Interviewer: The surface this nanobody covers combines strands, helices and connecting loops of ribonuclease HI from Rosistilla. Numbering runs sequentially along each chain, without an antibody scheme.

The target sequence is: MVAALPEYLLVCETRLDEEDRHHWRFSLETILGQSVVEASDHEPCDLNRLALLAVVRGLEALDGPSCVTMMCSNRYVIHGLRNGLSAWRETRFSWDHFGRMVTIPNADLWRRIDRALDIHQVSTCWLSAAFLSQGRNAARMPESRPAPLDRIRKWLAGQAVADTPTFAVA

The starting binder is: QVQLVESGGGLVQPGGSLRLSCAASGFNLDDYIMNWYRQVPGQGLEWVTSIIFPRILLYADSVKGRFTVSRDNPKSTVSLQMNSLKPEDTGVYYCMAIDSENPNDRHWGQGTQVTVSS

Backbone model:
């Protein structure tokens, strides 16, 4: 009998704290919606590196080989995972810049992700941050909050009020 | 041009089953959250279920264990298998697609009537 890998949802976000500093944040939960672990911290770096930190720390927080659906709204992270990483492996995380081979931006973090992908089966899910807001400013989420799947369910349920079909009974 | 067409509604006795289909055209199913909503008589529109690529399936508490959402990418269809139907499941069922990146980009089907009655 082949044992199935445990399945997780990894939600990676950024948020503002009370002093308008940007934080990375990850949340791991089971596919049944049970929170496993979450963490956040602020770092003085650009938003793309910040989002990538959330992914790296989230994947490294797993206890063993897992099947992970990674969800985020950052295009740089999603495109890097879907389109860039295989090419970067072949070039040892470098590219041609005016005739010189130089390392790609965030190569340190991309190498950590690549090592995590040797262990885990990772799929990407590109979702707007609006799905997690529940009518709040998505950038300024409370520190204590429902699990990501519960937030997405509540958002979807709320759309019935906001978007009445044109063929509704008069 | 995005189009959604529901089918499979009808009259069924309590405890019975129906399978709804949503034929989608004009977009890639992977880029959209595919949803079922229902208009219950005397109540507002109610969220029933969603499927988010690649593997996230979400259900309203009232239908968990009885309804199963699925999709068939080669046929560009989303299906809703409804088992153990109750009179309170009666309503018009709408397929709805939301662009996962741009949630203001959304499309509704015309609806299909489901009636659960003796």
């Amino acid at each position: 009998m082949v044992a199935a890998l445990p399945e997780y949802l990894l939600v990676c976000e950024t948020r503002l704290d009370e002093e308008d500093r940007h934080h990375w944040r990850f949340s791991l939960e089971t596919i049944l919606g049970q929170s496993v672990v979450e963490a956040s911290d602020h770092e003085p770096c650009d938003l793309n590196r910040l989002a990538l930190l959330a992914v790296v720390r989230g994947l490294e927080a797993l206890d063993g080989p897992s099947c992970v659906t990674m969800m985020c709204s950052n295009r740089y992270v999603i495109h890097g995972l879907r389109n860039g990483l295989s090419a970067w492996r072949e070039t040892r995380f470098s590219w041609d810049h005016f005739g010189r081979m130089v390392t790609i931006p965030n190569a340190d973090l991309w190498r950590r992700i690549d090592r995590a992908l040797d262990i885990h089966q990772v799929s990407t899910c590109w979702l707007s941050a609006a799905f997690l807001s529940q009518g709040r400013n998505a950038a300024r989420m409370p520190e204590s909050r429902p699990a990501p799947l519960d937030r997405i369910r509540k958002w979807l349920a709320g759309q019935a009020v906001a978007d009445t079909p044109t063929f509704a009974v008069a | 041009q995005v189009q959604l067409v529901e089918s499979g509604g009808g009259l069924v006795q309590p405890g019975g089953s129906l399978r709804l289909s949503c034929a989608a055209s004009g977009f890639n199913l992977d880029d959209y959250i595919m949803n079922w909503y229902r208009q219950v008589p005397g109540q507002g529109l109610e969220w029933v279920t969603s499927i988010i690529f690649p593997r996230i399936l979400l259900y309203a508490d009232s239908v968990k264990g009885r309804f199963t959402v699925s999709r068939d990418n080669p046929k560009s269809t989303v299906s809703l298998q409804m088992n153990s139907l109750k009179p309170e499941d009666t309503g018009v069922y709408y397929c709805m697609a939301i662009d996962s990146e741009n949630p203001n980009d959304r499309h509704w089907g015309q609806g299909t009537q489901v009636t659960v009655s003796s």

How do they meet?

Designer: All structures and outcomes here are computed, not measured. The binder's CDR2 lies against target strand residues Thr69, Met71 and Cys125, while CDR3 meets the target's Trp126, Phe131 and Trp155. The binder's framework covers the target stretch from Arg153 to Phe167.

Interviewer: Each step mutates the reference, meaning the best binder so far. The binder's Ile98 rests against target Phe131 and Trp155. Does methionine in place of Ile98 help, hurt or make no difference?

Designer: It hurts predicted binding, so isoleucine stays. Methionine keeps both aromatic partners and reaches target Leu156, while binder Leu45 loses target Ala160. A stiffer, branched side chain may suit this spot better than a flexible one.

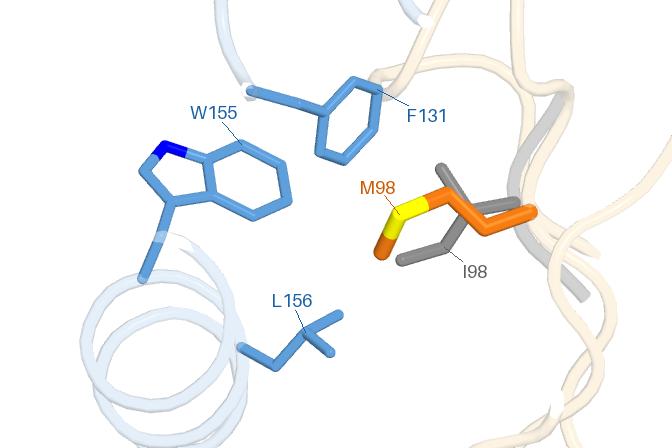
Methionine (orange) in place of binder Ile98 (gray), with target Phe131, Trp155 and Leu156 in blue. Here and below, any dashes link polar atoms that lie close in one sampled model; the text goes by what most predictions agree on, which may be fewer bonds.

Interviewer: Binder Arg55 forms a salt bridge with target Glu7, and binder Arg106 bonds to target Gln159 and Asp163. Would lysine in place of Arg55, together with aspartate in place of Arg106, give me a better binder?

Designer: No, the prediction is a far worse one, and neither mutation is kept. Lysine retains the bridge, but aspartate finds no stable partner, and binder Leu45 trades target Ala160 and Pro165 for Phe167. Repulsion from target Asp163 is plausible, though this step cannot separate the mutations.

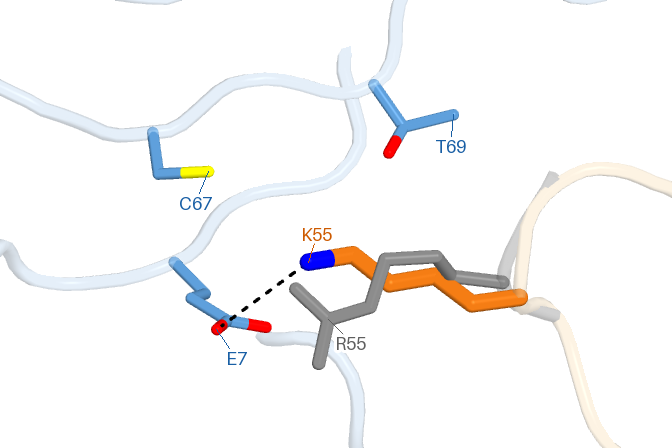
Lysine in place of Arg55, with target Glu7, Cys67 and Thr69.

Interviewer: Binder Asp99 only grazes target Phe131. How would you describe the impact of serine in its place?

Designer: Positive, by prediction, and this becomes the reference. Serine also just grazes Phe131. Binder Ile52 and Pro54 gain target Met71 and Ser123 respectively, while binder Ile33 loses target Leu127. The serine's own contacts don't explain the gain; shedding a charge beside a hydrophobic patch might.

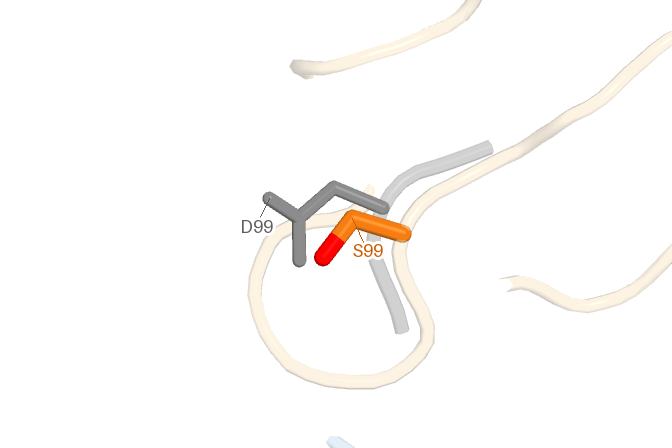
Serine in place of the binder's Asp99.

Interviewer: True or false: proline in place of Arg55, the partner of target Glu7, would cost some binding.

Designer: False; predicted binding is retained, and the reference stands. The salt bridge goes, but proline meets target Ile31, and neighbouring contacts shift, with binder Phe53 settling against target Met71 and Cys125. New packing may offset the loss, or the bridge may be worth little.

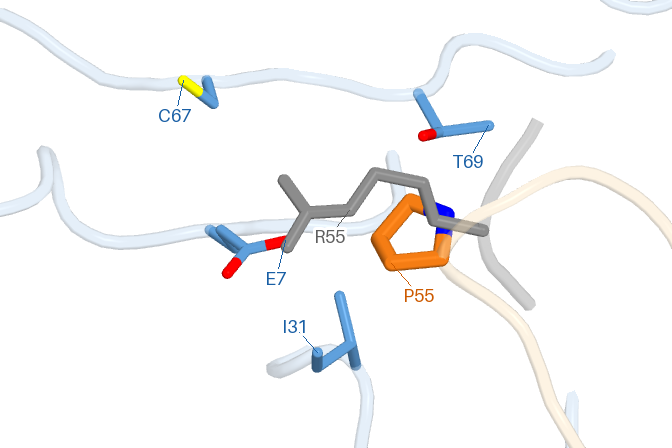
Proline in place of Arg55, with target Glu7, Ile31, Cys67 and Thr69.

Interviewer: In the reference, binder Glu101 lies against target Trp126. Does aspartate in its place raise, lower or preserve binding?

Designer: It preserves computed binding and is not adopted. Aspartate makes a salt bridge with target Arg75 and a hydrogen bond to Trp126, but binder Ser100 loses its bond to that tryptophan's backbone. The gains and losses may cancel.

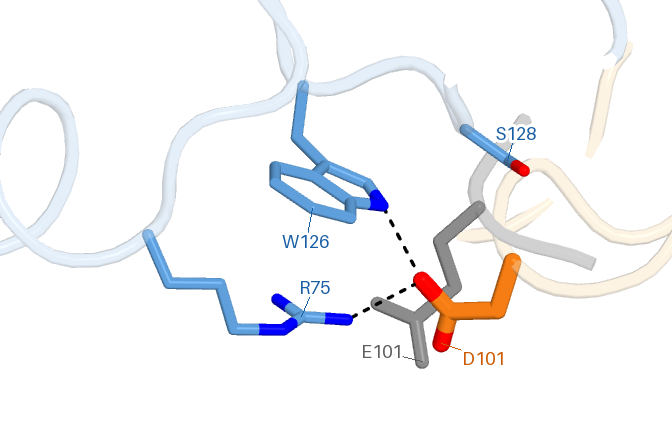
Aspartate in place of Glu101, with target Arg75, Trp126 and Ser128.

Interviewer: Binder Leu58 touches target Leu149. Rate valine in place of Leu58: helpful, harmful or neutral?

Designer: Neutral in the prediction, so leucine remains. Valine still reaches Leu149, and binder Ile56 picks up that residue while losing target Thr69. A shorter hydrophobic side chain seems sufficient here.

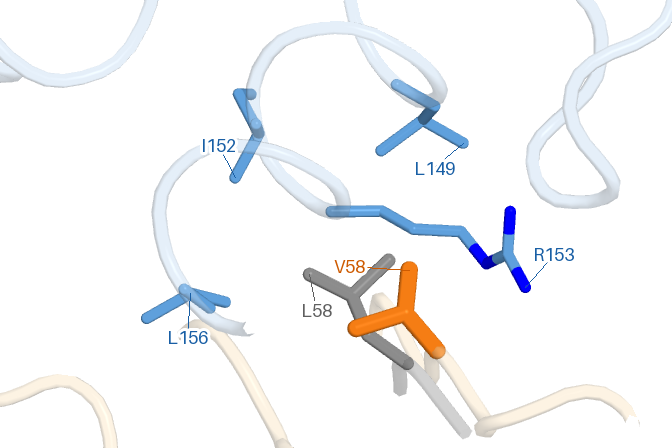
Valine in place of Leu58, with target Leu149, Ile152, Arg153 and Leu156.

Interviewer: Back to binder Arg55 and its bridge to target Glu7. Would ordering lysine in its place, alone, get me a better binder?

Designer: No, an equivalent one is expected, and arginine stays. Lysine lies against Glu7 and keeps the bridge. That points to aspartate at binder position 106 as the likely cause of the earlier large loss, although the reference has since changed.

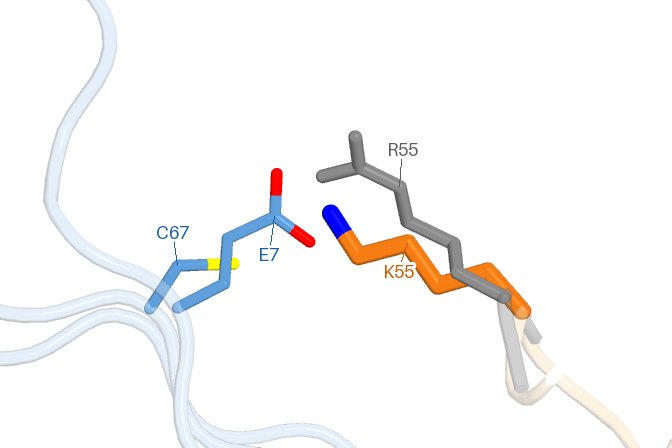
Lysine in place of Arg55, with target Glu7 and Cys67.

Interviewer: Binder Pro103 sits against target Ser128, Phe131 and Trp155. What impact does valine in its place have?

Designer: Most likely negligible for predicted binding, so the reference holds. Valine keeps both aromatic contacts and exchanges target Ser128 for Ala130. Covering those rings with a small nonpolar group seems to matter more than proline's backbone constraint.

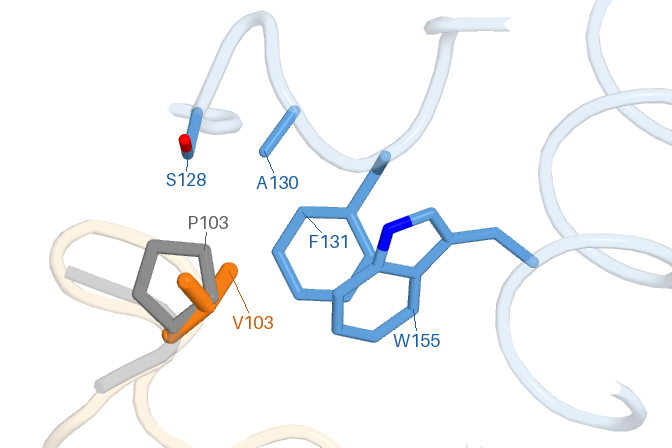
Valine in place of Pro103, with target Ser128, Ala130, Phe131 and Trp155.

Interviewer: Binder Glu101 still leans on target Trp126. True or false: isoleucine in its place would sacrifice some binding.

Designer: False; it gains predicted binding and becomes the reference. Isoleucine also leans on Trp126, and the gain comes even though binder Arg55 and Arg106 lose their salt bridges. An uncharged side chain may be cheaper to bury beside the tryptophan than either acid, since a carboxylate holds water tightly.

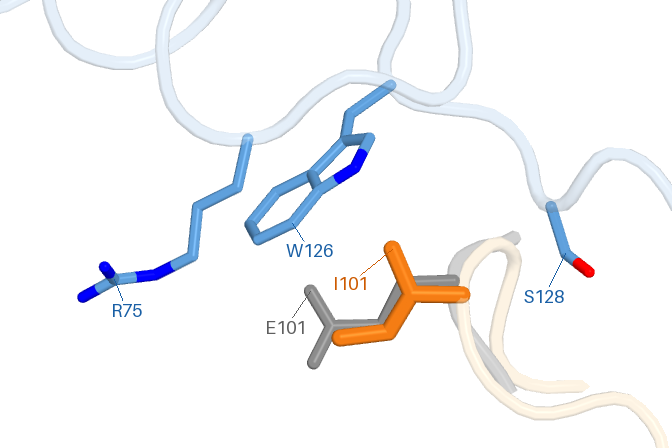
Isoleucine in place of Glu101, with target Arg75, Trp126 and Ser128.

Interviewer: Binder Asn35 makes only glancing contact with target Leu156. Is binding raised, lowered or preserved with lysine in its place?

Designer: Predicted binding is sharply lowered, so asparagine stays. No reliable arrangement of the complex emerges, leaving no contacts to interpret. Perhaps a long, charged side chain cannot be accommodated so near the target helix.

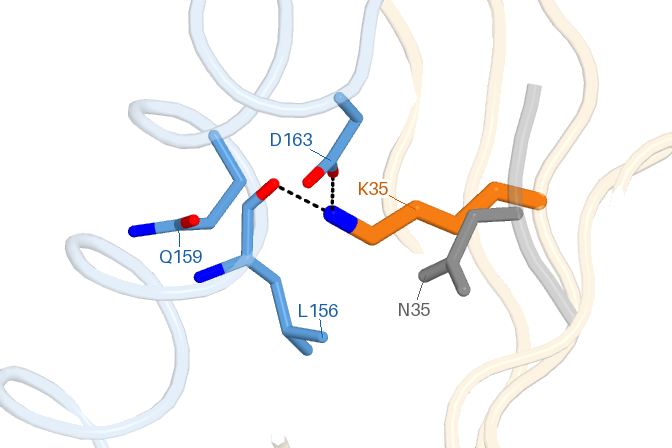
Lysine in place of Asn35, with target Leu156, Gln159 and Asp163.

Interviewer: Binder Ser100 hydrogen-bonds to the target backbone at Trp126 and Ser128. Does arginine in its place help, hurt or change nothing?

Designer: It hurts modelled binding and is dropped. Both bonds persist, arginine touches target Leu127, and the bridges from binder Arg55 and Arg106 return, while binder Pro103 loses target Ser128. These contacts don't readily explain the decline; the loop may simply prefer a small residue.

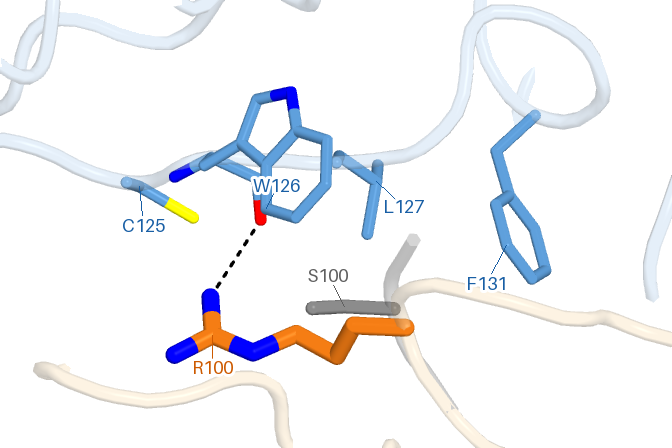
Arginine in place of Ser100, with target Cys125, Trp126, Leu127 and Phe131.

Interviewer: Would tyrosine in place of Asn35, which just brushes target Leu156, give me a better binder than I have now?

Designer: No, a far worse one is predicted, and the reference is unchanged. Again the binder cannot be placed with confidence. Tyrosine is uncharged and lysine positive, yet both are larger than asparagine, so lack of room is the simplest inference.

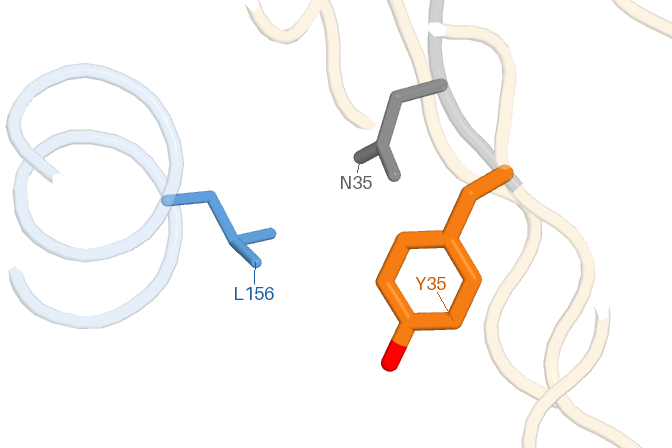
Tyrosine in place of Asn35, with target Leu156.

Interviewer: Binder Phe53 skims target Thr124 and Cys125, and binder Pro54 rests on target Thr69. How would you describe the impact of leucine in place of Phe53 plus valine in place of Pro54?

Designer: Positive, the prediction says, and both enter the reference. Leucine fits against Cys125, while valine has no lasting target contact. Binder Asp31 gains a salt bridge to target Arg82, and binder Arg55 regains target Glu7. The loop may sit better on the strands, but neither mutation can be credited alone.

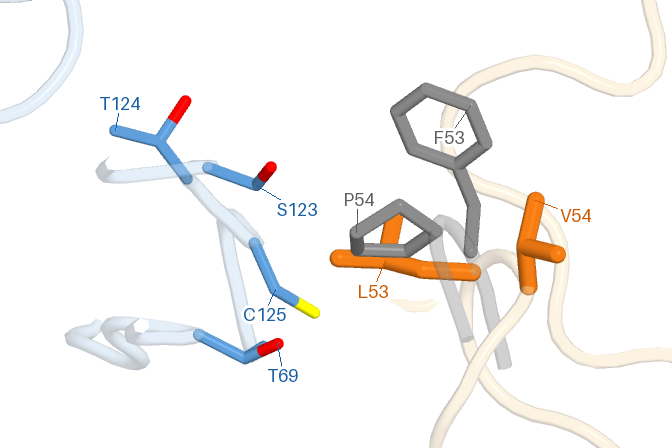
Leucine in place of Phe53 and valine in place of Pro54, with target Thr69, Ser123, Thr124 and Cys125.

Interviewer: True or false: isoleucine in place of that Leu53, now against target Cys125, would weaken binding.

Designer: False; computed binding holds level, and leucine is kept. Isoleucine touches target Thr69 as well as Cys125, without evident benefit. Either aliphatic shape seems to serve on these strands.

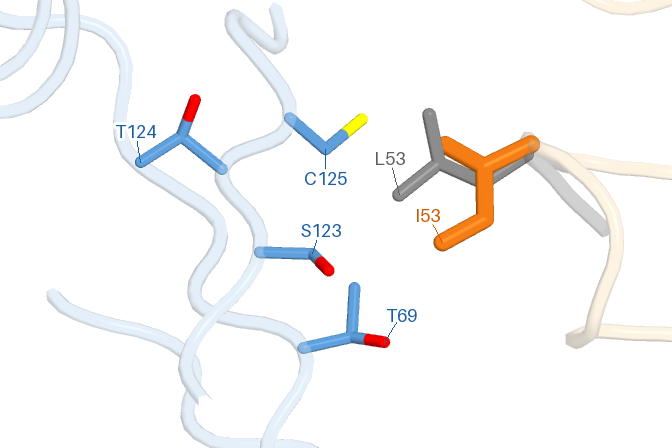
Isoleucine in place of Leu53, with target Thr69, Ser123, Thr124 and Cys125.

Interviewer: Binder Ile101 contacts target Trp126. Tell me whether asparagine in its place raises, lowers or preserves binding.

Designer: It preserves predicted binding, so isoleucine stays. Asparagine lies against Trp126 and adds a hydrogen bond between their backbones, while binder Ser100 loses target Leu127. Since a polar residue does as well, the earlier gain here may owe more to removing negative charge than to adding hydrophobicity.

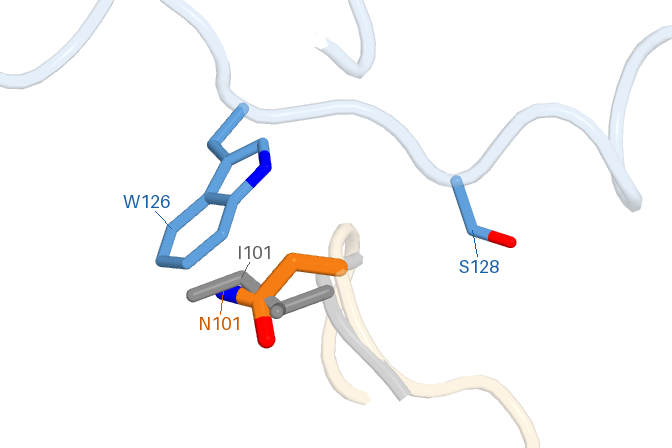
Asparagine in place of Ile101, with target Trp126 and Ser128.

Interviewer: The backbone of binder Tyr59 hydrogen-bonds to target Arg153. How do you rate glutamate in its place: helpful, harmful or neutral?

Designer: Neutral, as modelled, and tyrosine remains. The same bond forms, with no salt bridge to the arginine, and binder Leu45 shifts from target Pro165 to Thr164. A contact made through the backbone probably depends little on the side chain.

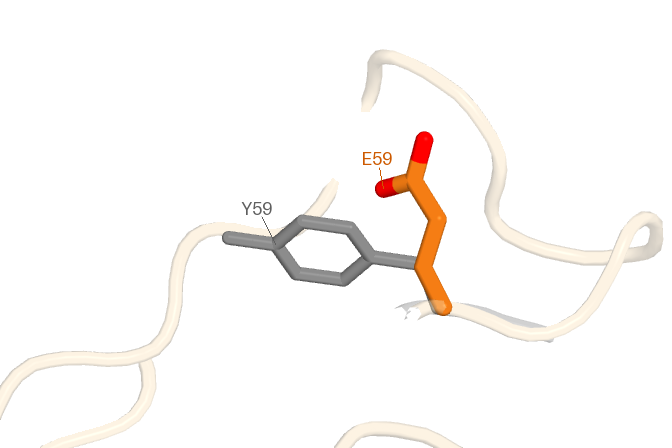
Glutamate in place of the binder's Tyr59.

Interviewer: Binder Ser50 scarcely reaches target Leu156. Would ordering isoleucine in its place get me a better binder?

Designer: No, a worse one is expected, so serine stays. Isoleucine presses against target Arg153 and Leu156, and binder Ile98 also gains Leu156, but binder Trp47 loses it. The added bulk may displace a more useful framework contact.

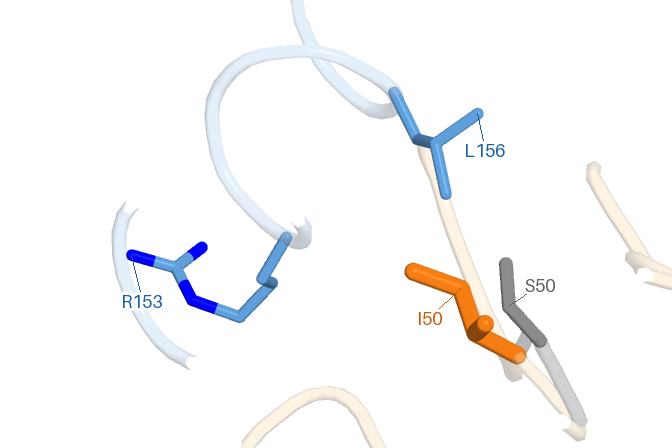
Isoleucine in place of Ser50, with target Arg153 and Leu156.

Interviewer: Which design comes out best overall?

Designer: The one with leucine in place of Phe53, valine in place of Pro54, serine in place of Asp99 and isoleucine in place of Glu101. Its predicted binding is far better than the starting binder's, and its interface is modelled with confidence.

Its sequence is: QVQLVESGGGLVQPGGSLRLSCAASGFNLDDYIMNWYRQVPGQGLEWVTSIILVRILLYADSVKGRFTVSRDNPKSTVSLQMNSLKPEDTGVYYCMAISSINPNDRHWGQGTQVTVSS

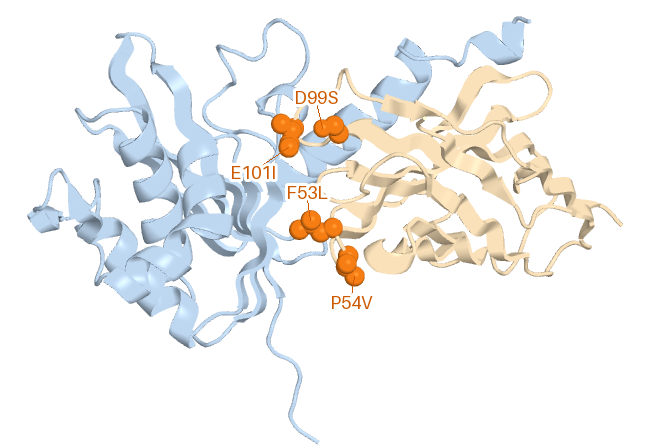
The final complex, with the target pale blue, the binder pale orange and the mutated side chains as orange spheres.

Interviewer: What does this target want from a binder?

Designer: The predictions favor hydrophobic coverage with a few polar anchors. Binder Ile98 and a compact nonpolar residue at 103 cover target Phe131 and Trp155. Binder Tyr37, Leu45, Trp47 and Trp108 line the target stretch from Arg153 to Pro165, though no step tests them. Binder Ser100 bonds to the target backbone, and binder Arg106 appears worth keeping opposite target Gln159 and Asp163.

Elsewhere on the binder, they favor serine at 99, an uncharged residue at 101, and leucine or isoleucine at 53 alongside valine at 54. Positions 55, 58 and 59 tolerate the mutations tried. They disfavor bulk at 35 above all, larger residues at 50 and 100, methionine at 98, and probably an acid at 106.